Scientist: The target is a transglycosylase SLT domain-containing protein from Cytophagales.

Target sequence: MLILLSYVKENQAAFGAKVSQVASSLGIDPNELMIVMYKESKLNHRVVNSQSGATGLIQFMPSTARSLGTTTAALAAMSNLQQLDYVERYLRTYKGRMKRLIDVYLAVFYPAAMGKASNYVIAKSGSTVYNQNAGLDINRNGAITISDIESWLLSQLPKEAQNYESKKKAIG

Starting nanobody, numbered sequentially: QVQLQESGGGLVQAGGSLRLSCAASGNTRGIVGMGWYRQAPGKEREFVAGILFEGINYADSVKGRFTISRDNAKNTVYLQMNSLKPEDTAVYYCAARNLLTNTYYWGQGTQVTVSS

In silico complex, binder last:
Amino acid sequence: MLILLSYVKENQAAFGAKVSQVASSLGIDPNELMIVMYKESKLNHRVVNSQSGATGLIQFMPSTARSLGTTTAALAAMSNLQQLDYVERYLRTYKGRMKRLIDVYLAVFYPAAMGKASNYVIAKSGSTVYNQNAGLDINRNGAITISDIESWLLSQLPKEAQNYESKKKAIG
Amino acid sequence: QVQLQESGGGLVQAGGSLRLSCAASGNTRGIVGMGWYRQAPGKEREFVAGILFEGINYADSVKGRFTISRDNAKNTVYLQMNSLKPEDTAVYYCAARNLLTNTYYWGQGTQVTVSS
């Protein structure tokens, strides 16, 4: 059952079907693809960040759009169904490397951290990034890890998505 | 919110070097990354180099020639540009990424012109 469909305001049934197809071709969980697109755009393919030019379902940057053979202007004119073709093209680079929710998110947000273990330290106490983001260090051990980023990601999501990931963890 | 101020641009001969600076001021809470983008006339803004958390990335076109670094005490990032080529000519923009708001902040840009 595909979660978060209620946030899709156009082509909902067709969009859900296409998300499942794209996720299958990439070997990823379709619900986790929905989660990442929710985090980036709240599943609103028409979102444009006026300062950065980031556009659509996964907030394509202009340089990313060019590398995919399109432009942010063209993406802004596309349906959410058409944009999923470009979501697939982008994520294809990372096929086989996306096993967890955090992997799909990092492919969009911070590809350099892909493949790191949950306890991998991304910022230590004393660094500027740690000091600017100290609230992410929930256990206050002086380190922000990949698991801290994933916990933060989940905290930003609707209850439906949090419940899905919690249930998935309990089964595994 | 946060303000980004670039400096260090200018005119330089091919093969030469420049060092760009970007100072962040104001409310920097939530900033997880800073970096550099560039935009040549008639082209889209493109990624050059960035620090996201503690990870550093470069565009393929600048690897081995450009080095990004950070001064934690001054909330400043630097771009050391060596072996400059005419195709490096562009307006260079500093960018900062805020995790909490999922937004980018941009500086005003600094012109780099590399003469042949």

All structures and outcomes here are computed predictions, with nothing measured in a lab.

What does phenylalanine in place of the binder's Leu52, in CDR2, do?

Colleague: Predicted affinity increases, making this the running best. Leucine lies against the target's Phe109 and Tyr110, with a backbone hydrogen bond to Tyr110. Phenylalanine gives up that bond and Phe109, packing against Tyr110 and Ala113. The binder shifts, bringing its Val32 onto Phe109 and its Phe53 onto the target's Ala123 and Asn133, so the benefit may extend beyond the new ring.

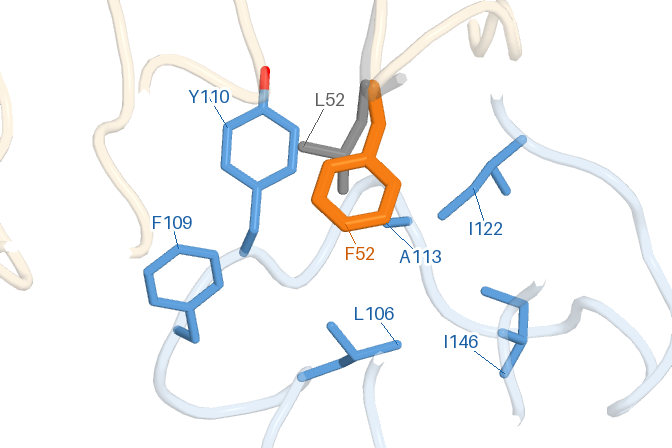
Phenylalanine (orange) in place of Leu52 (gray), with target residues including Phe109, Tyr110 and Ala113 in blue. Only one of the repeated predictions is pictured each time, with dashes for its possible hydrogen bonds; the text follows the consensus of the predictions, so the two can differ.

Scientist: And valine in place of Phe52?

Colleague: The calculation strongly disfavors it. Valine restores the backbone bond to the target's Tyr110 but misses Ala113. The pose shifts, and the binder's Phe53 leaves Ala123 and Asn133. The ring's reach seems to matter more than that bond.

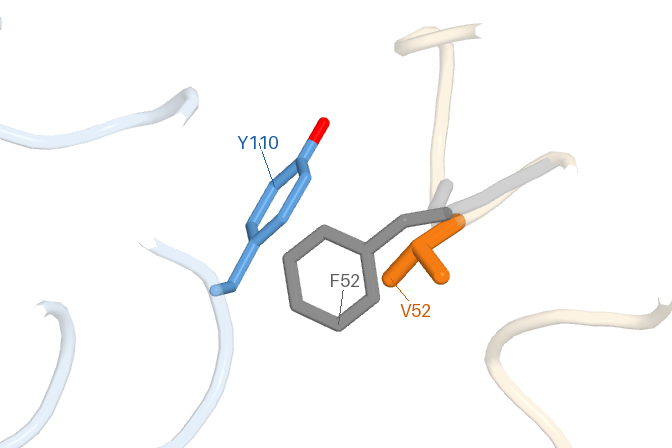
Valine in place of Phe52, beside the target's Tyr110.

Scientist: What about leucine in place of Gly50, also in CDR2?

Colleague: That is expected to reduce affinity. Glycine only grazes the target's Tyr110. Leucine packs against it, but the binder's Phe53 loses the target's Ala123, suggesting that bulk here disturbs the loop's fit.

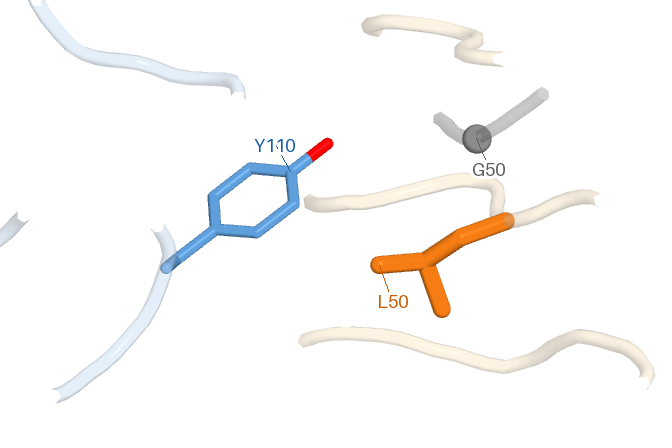
Leucine in place of Gly50, beside the target's Tyr110.

Scientist: How does alanine in place of Gly33, in CDR1, fare?

Colleague: Predicted affinity increases greatly, and this variant becomes the running best. Glycine hardly reaches the target's Tyr110, whereas alanine rests against it, with other contacts unchanged. The methyl group probably fills a small gap and may also steady the backbone.

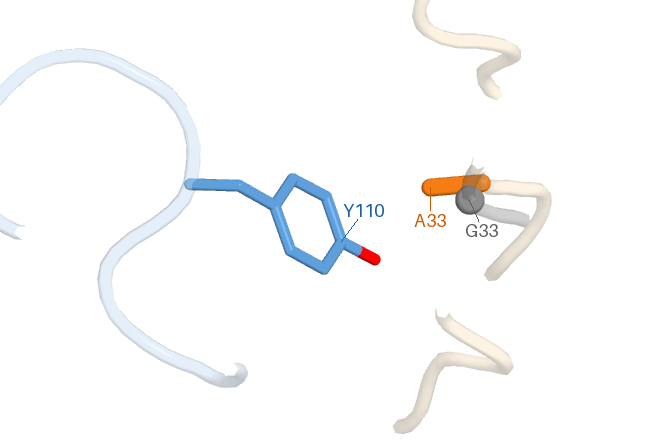
Alanine in place of Gly33, beside the target's Tyr110.

Scientist: What happens with isoleucine in place of Phe53, in CDR2?

Colleague: Predicted affinity decreases sharply. Phenylalanine occupies a largely hydrophobic pocket formed by the target's Ile122, Ala123, Val129, Asn133, Leu136, Ile144 and Ile149. Isoleucine keeps only Ile122, Ala123 and Val129, and the binder's Glu54 loses its hydrogen bond to the target's Lys124 backbone. Isoleucine is apparently too short to fill the pocket.

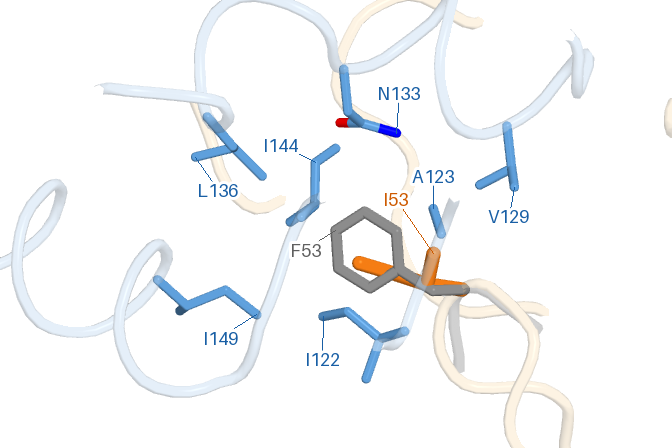
Isoleucine in place of Phe53, among target residues including Ile122, Val129, Leu136 and Ile149.

Scientist: And leucine in place of Phe52, with Ala33 present?

Colleague: It is strongly disfavored by the calculation. Leucine recovers the backbone bond to the target's Tyr110 but loses Ala113 and Ile149, which phenylalanine now reaches. The binder's Ala33 also comes off Tyr110, so its packing may depend on the ring at 52.

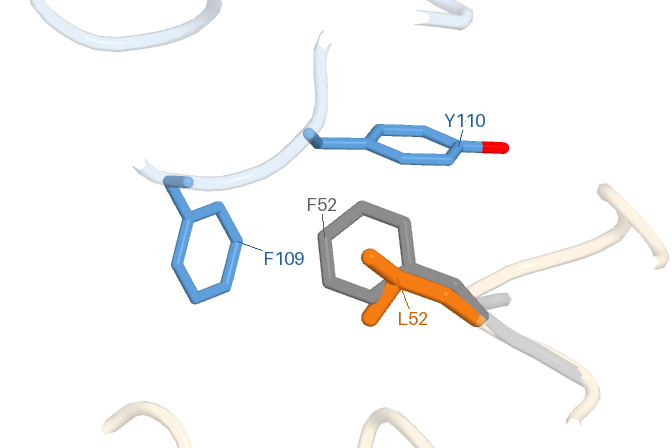
Leucine in place of Phe52, near the target's Phe109 and Tyr110.

Scientist: What does phenylalanine in place of Asn98, in CDR3, do?

Colleague: It is expected to reduce affinity substantially. Asparagine brushes the target's Phe109, while phenylalanine finds no stable partner, and the binder's Arg97 loses its packing on Tyr110. These contacts hardly explain so large an effect; the loop's shape may be disturbed.

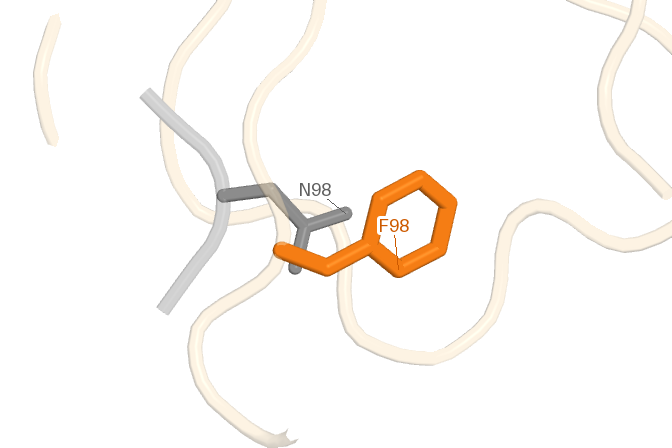
Phenylalanine in place of Asn98, with no target residue close enough to draw.

Scientist: How about glutamate in place of Gly50?

Colleague: Predicted affinity decreases steeply. Unlike glycine, glutamate packs against the target's Tyr110 and hydrogen-bonds to it. But the binder's Ala33, Phe47 and Phe53 come away from Tyr110, Ala112 and Ala123, respectively. As with leucine, a larger side chain seems to crowd the site, and partly burying a charge could add to the cost.

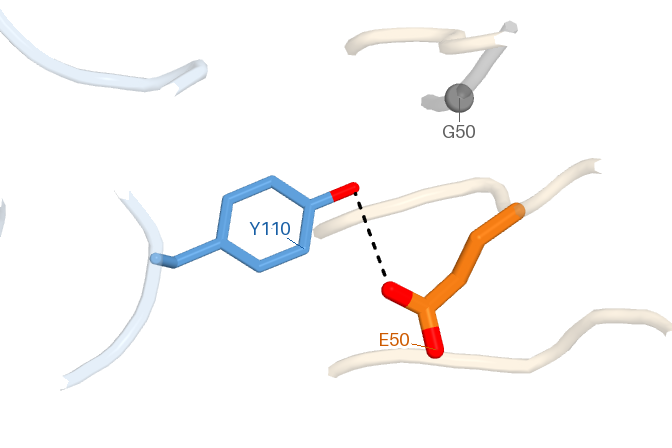
Glutamate in place of Gly50, beside the target's Tyr110.

Scientist: And histidine in place of Gly30, in CDR1?

Colleague: The calculation disfavors it. Glycine's backbone hydrogen-bonds to that of the target's Gln132, whereas histidine bonds to Asn133. The binder's Ile31 and Asn75 lose their bonds to Asn133 and Gln132. Glycine may permit a loop shape that histidine adopts less easily.

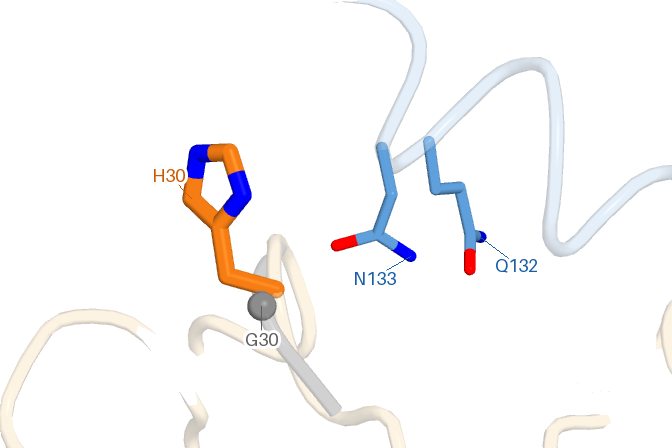
Histidine in place of Gly30, near the target's Gln132 and Asn133.

Scientist: What comes of aspartate in place of Gly55, in CDR2?

Colleague: It is expected to enhance affinity and joins the running best. Glycine has no lasting contact here. Aspartate forms a salt bridge with the target's Lys116, and both hydrogen-bonds to and packs against Tyr120. Those polar partners suit a carboxylate, which likely outweighs the binder's Glu54 losing its packing on Ile122.

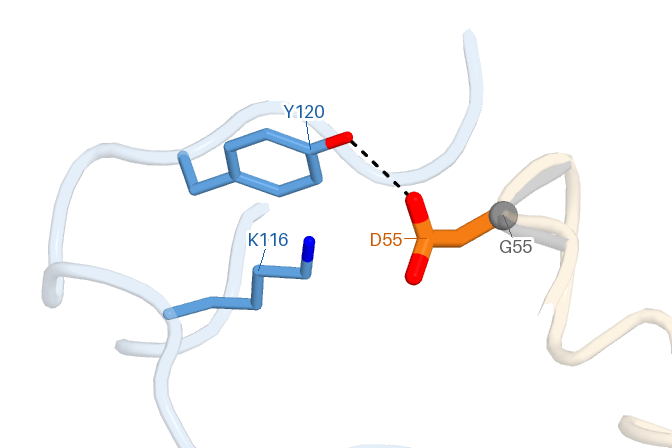
Aspartate in place of Gly55, with the target's Lys116 and Tyr120.

Scientist: What about methionine in place of Leu99, in CDR3?

Colleague: Predicted affinity is essentially unchanged, so leucine stays. Both contact the target's Tyr105, Phe109, Leu136 and Trp152. Methionine adds Ile149 and a backbone hydrogen bond to Lys39, but leucine may already cover this hydrophobic patch adequately.

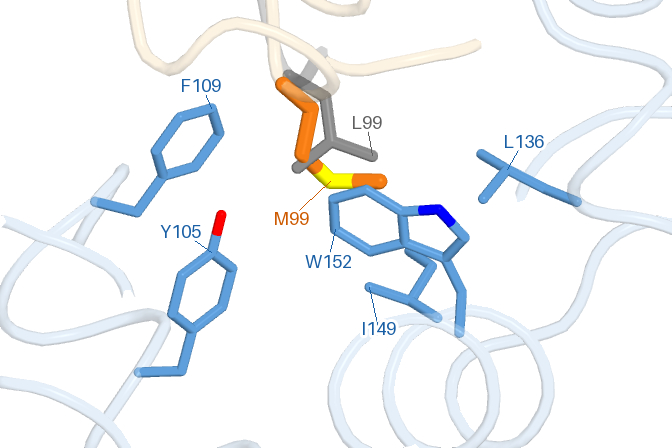
Methionine in place of Leu99, among the target's Tyr105, Phe109, Leu136, Ile149 and Trp152.

Scientist: And aspartate in place of Thr103, in the same loop?

Colleague: This substitution is favored by the calculation and enters the running best. Threonine scarcely meets the target's Asn49, while aspartate hydrogen-bonds to its amide. That plausibly helps, though the contacts are mixed: CDR1 loses hydrogen bonds to the target's Gln132 and Asn133, and the binder's Arg45 approaches the target's like-charged Arg66.

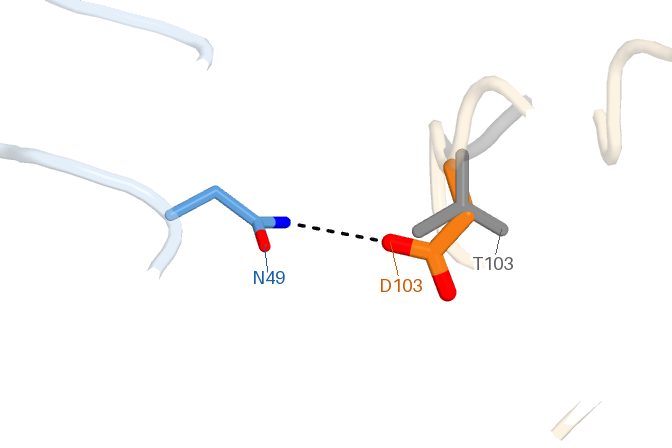
Aspartate in place of Thr103, beside the target's Asn49.

Scientist: How does tyrosine in place of Asn57, in CDR2, fare?

Colleague: The calculation is about neutral, so asparagine stays. It packs against the target's Ala112 and hydrogen-bonds to its backbone. Tyrosine trades that bond for wider packing across Tyr110, Ala112 and Ala113. CDR1's bonds return and the arginines separate, but the binder's Phe47 leaves Ala112. The changes appear to balance.

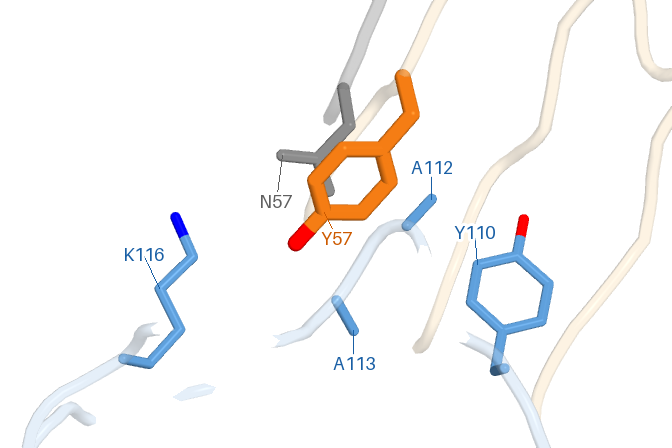
Tyrosine in place of Asn57, near the target's Tyr110, Ala112, Ala113 and Lys116.

Scientist: What does tyrosine in place of Phe52 do?

Colleague: Predicted affinity decreases markedly. Tyrosine keeps the target's Tyr110 and Ala113 and adds Leu106, but loses Ile122 and Ile149. Its hydroxyl probably fits poorly among these nonpolar side chains, so an aromatic ring alone seems insufficient.

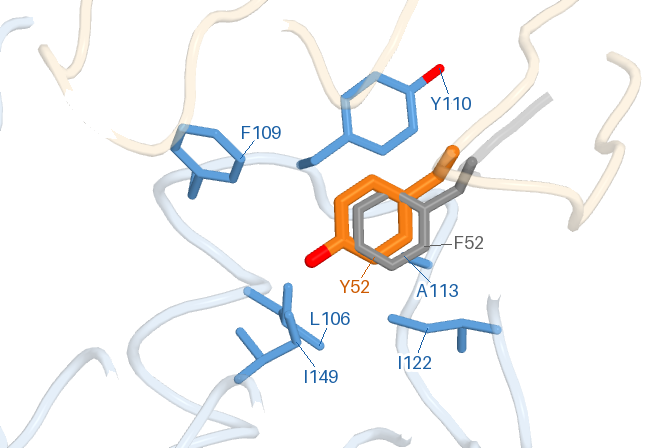
Tyrosine in place of Phe52, among target residues including Leu106, Tyr110, Ile122 and Ile149.

Scientist: And threonine in place of Val32, in CDR1?

Colleague: Little change in affinity is expected, and valine stays. Valine leans on the target's Phe109, while the more polar threonine only skims Asn133. The binder's Asn57 gains a hydrogen bond to the target's Lys116, and Leu99 reaches Ile149, perhaps compensating.

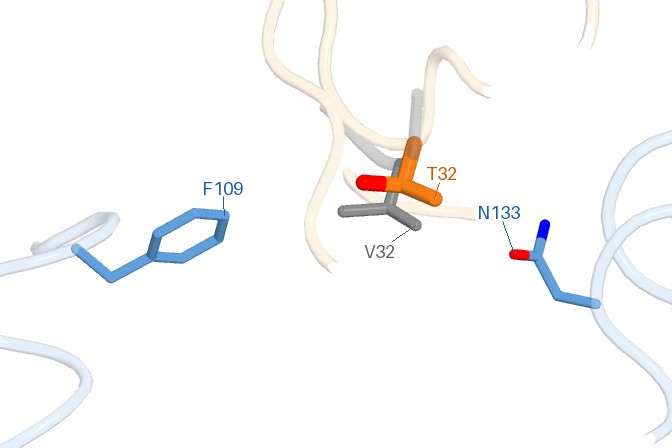
Threonine in place of Val32, near the target's Phe109 and Asn133.

Scientist: Which design is best overall?

Colleague: The one carrying Ala33, Phe52, Asp55 and Asp103. The calculation strongly favors it over the start and models its interface confidently.

Its sequence is: QVQLQESGGGLVQAGGSLRLSCAASGNTRGIVAMGWYRQAPGKEREFVAGIFFEDINYADSVKGRFTISRDNAKNTVYLQMNSLKPEDTAVYYCAARNLLTNDYYWGQGTQVTVSS

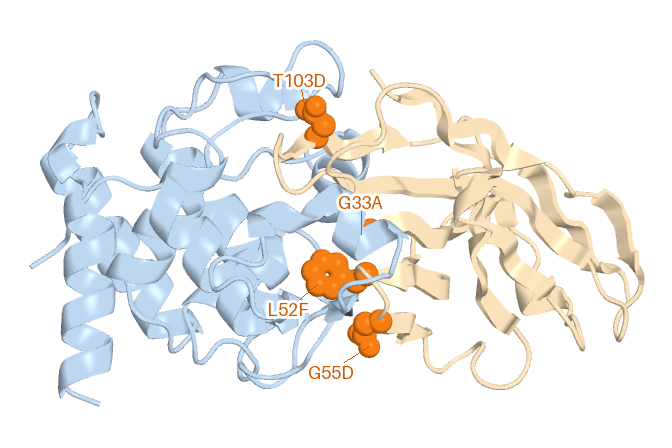
The final complex, with the target pale blue, the binder pale orange and side chains that differ from the start as orange spheres.

Scientist: What does this target want from a binder?

Colleague: The predictions favor a closely fitted hydrophobic core. That means phenylalanine at binder position 52, against the target's Tyr110, Ala113, Ile122 and Ile149, and at 53, in the pocket running from Val129 to Ile144 and Ile149. A small alanine at 33 suits the target's Tyr110, while leucine or methionine at 99 covers the patch around Phe109 and Trp152.

Around that core, they favor aspartate at binder position 55, facing the target's Lys116 and Tyr120, and at 103, facing Asn49. Binder positions 32 and 57 tolerate the alternatives tried.

They disfavor shorter aliphatic side chains at 52 or 53, a hydroxyl on the ring at 52, larger residues in place of Gly30 or Gly50, and phenylalanine at 98. An added hydrogen bond tends not to improve predicted affinity when it costs core packing.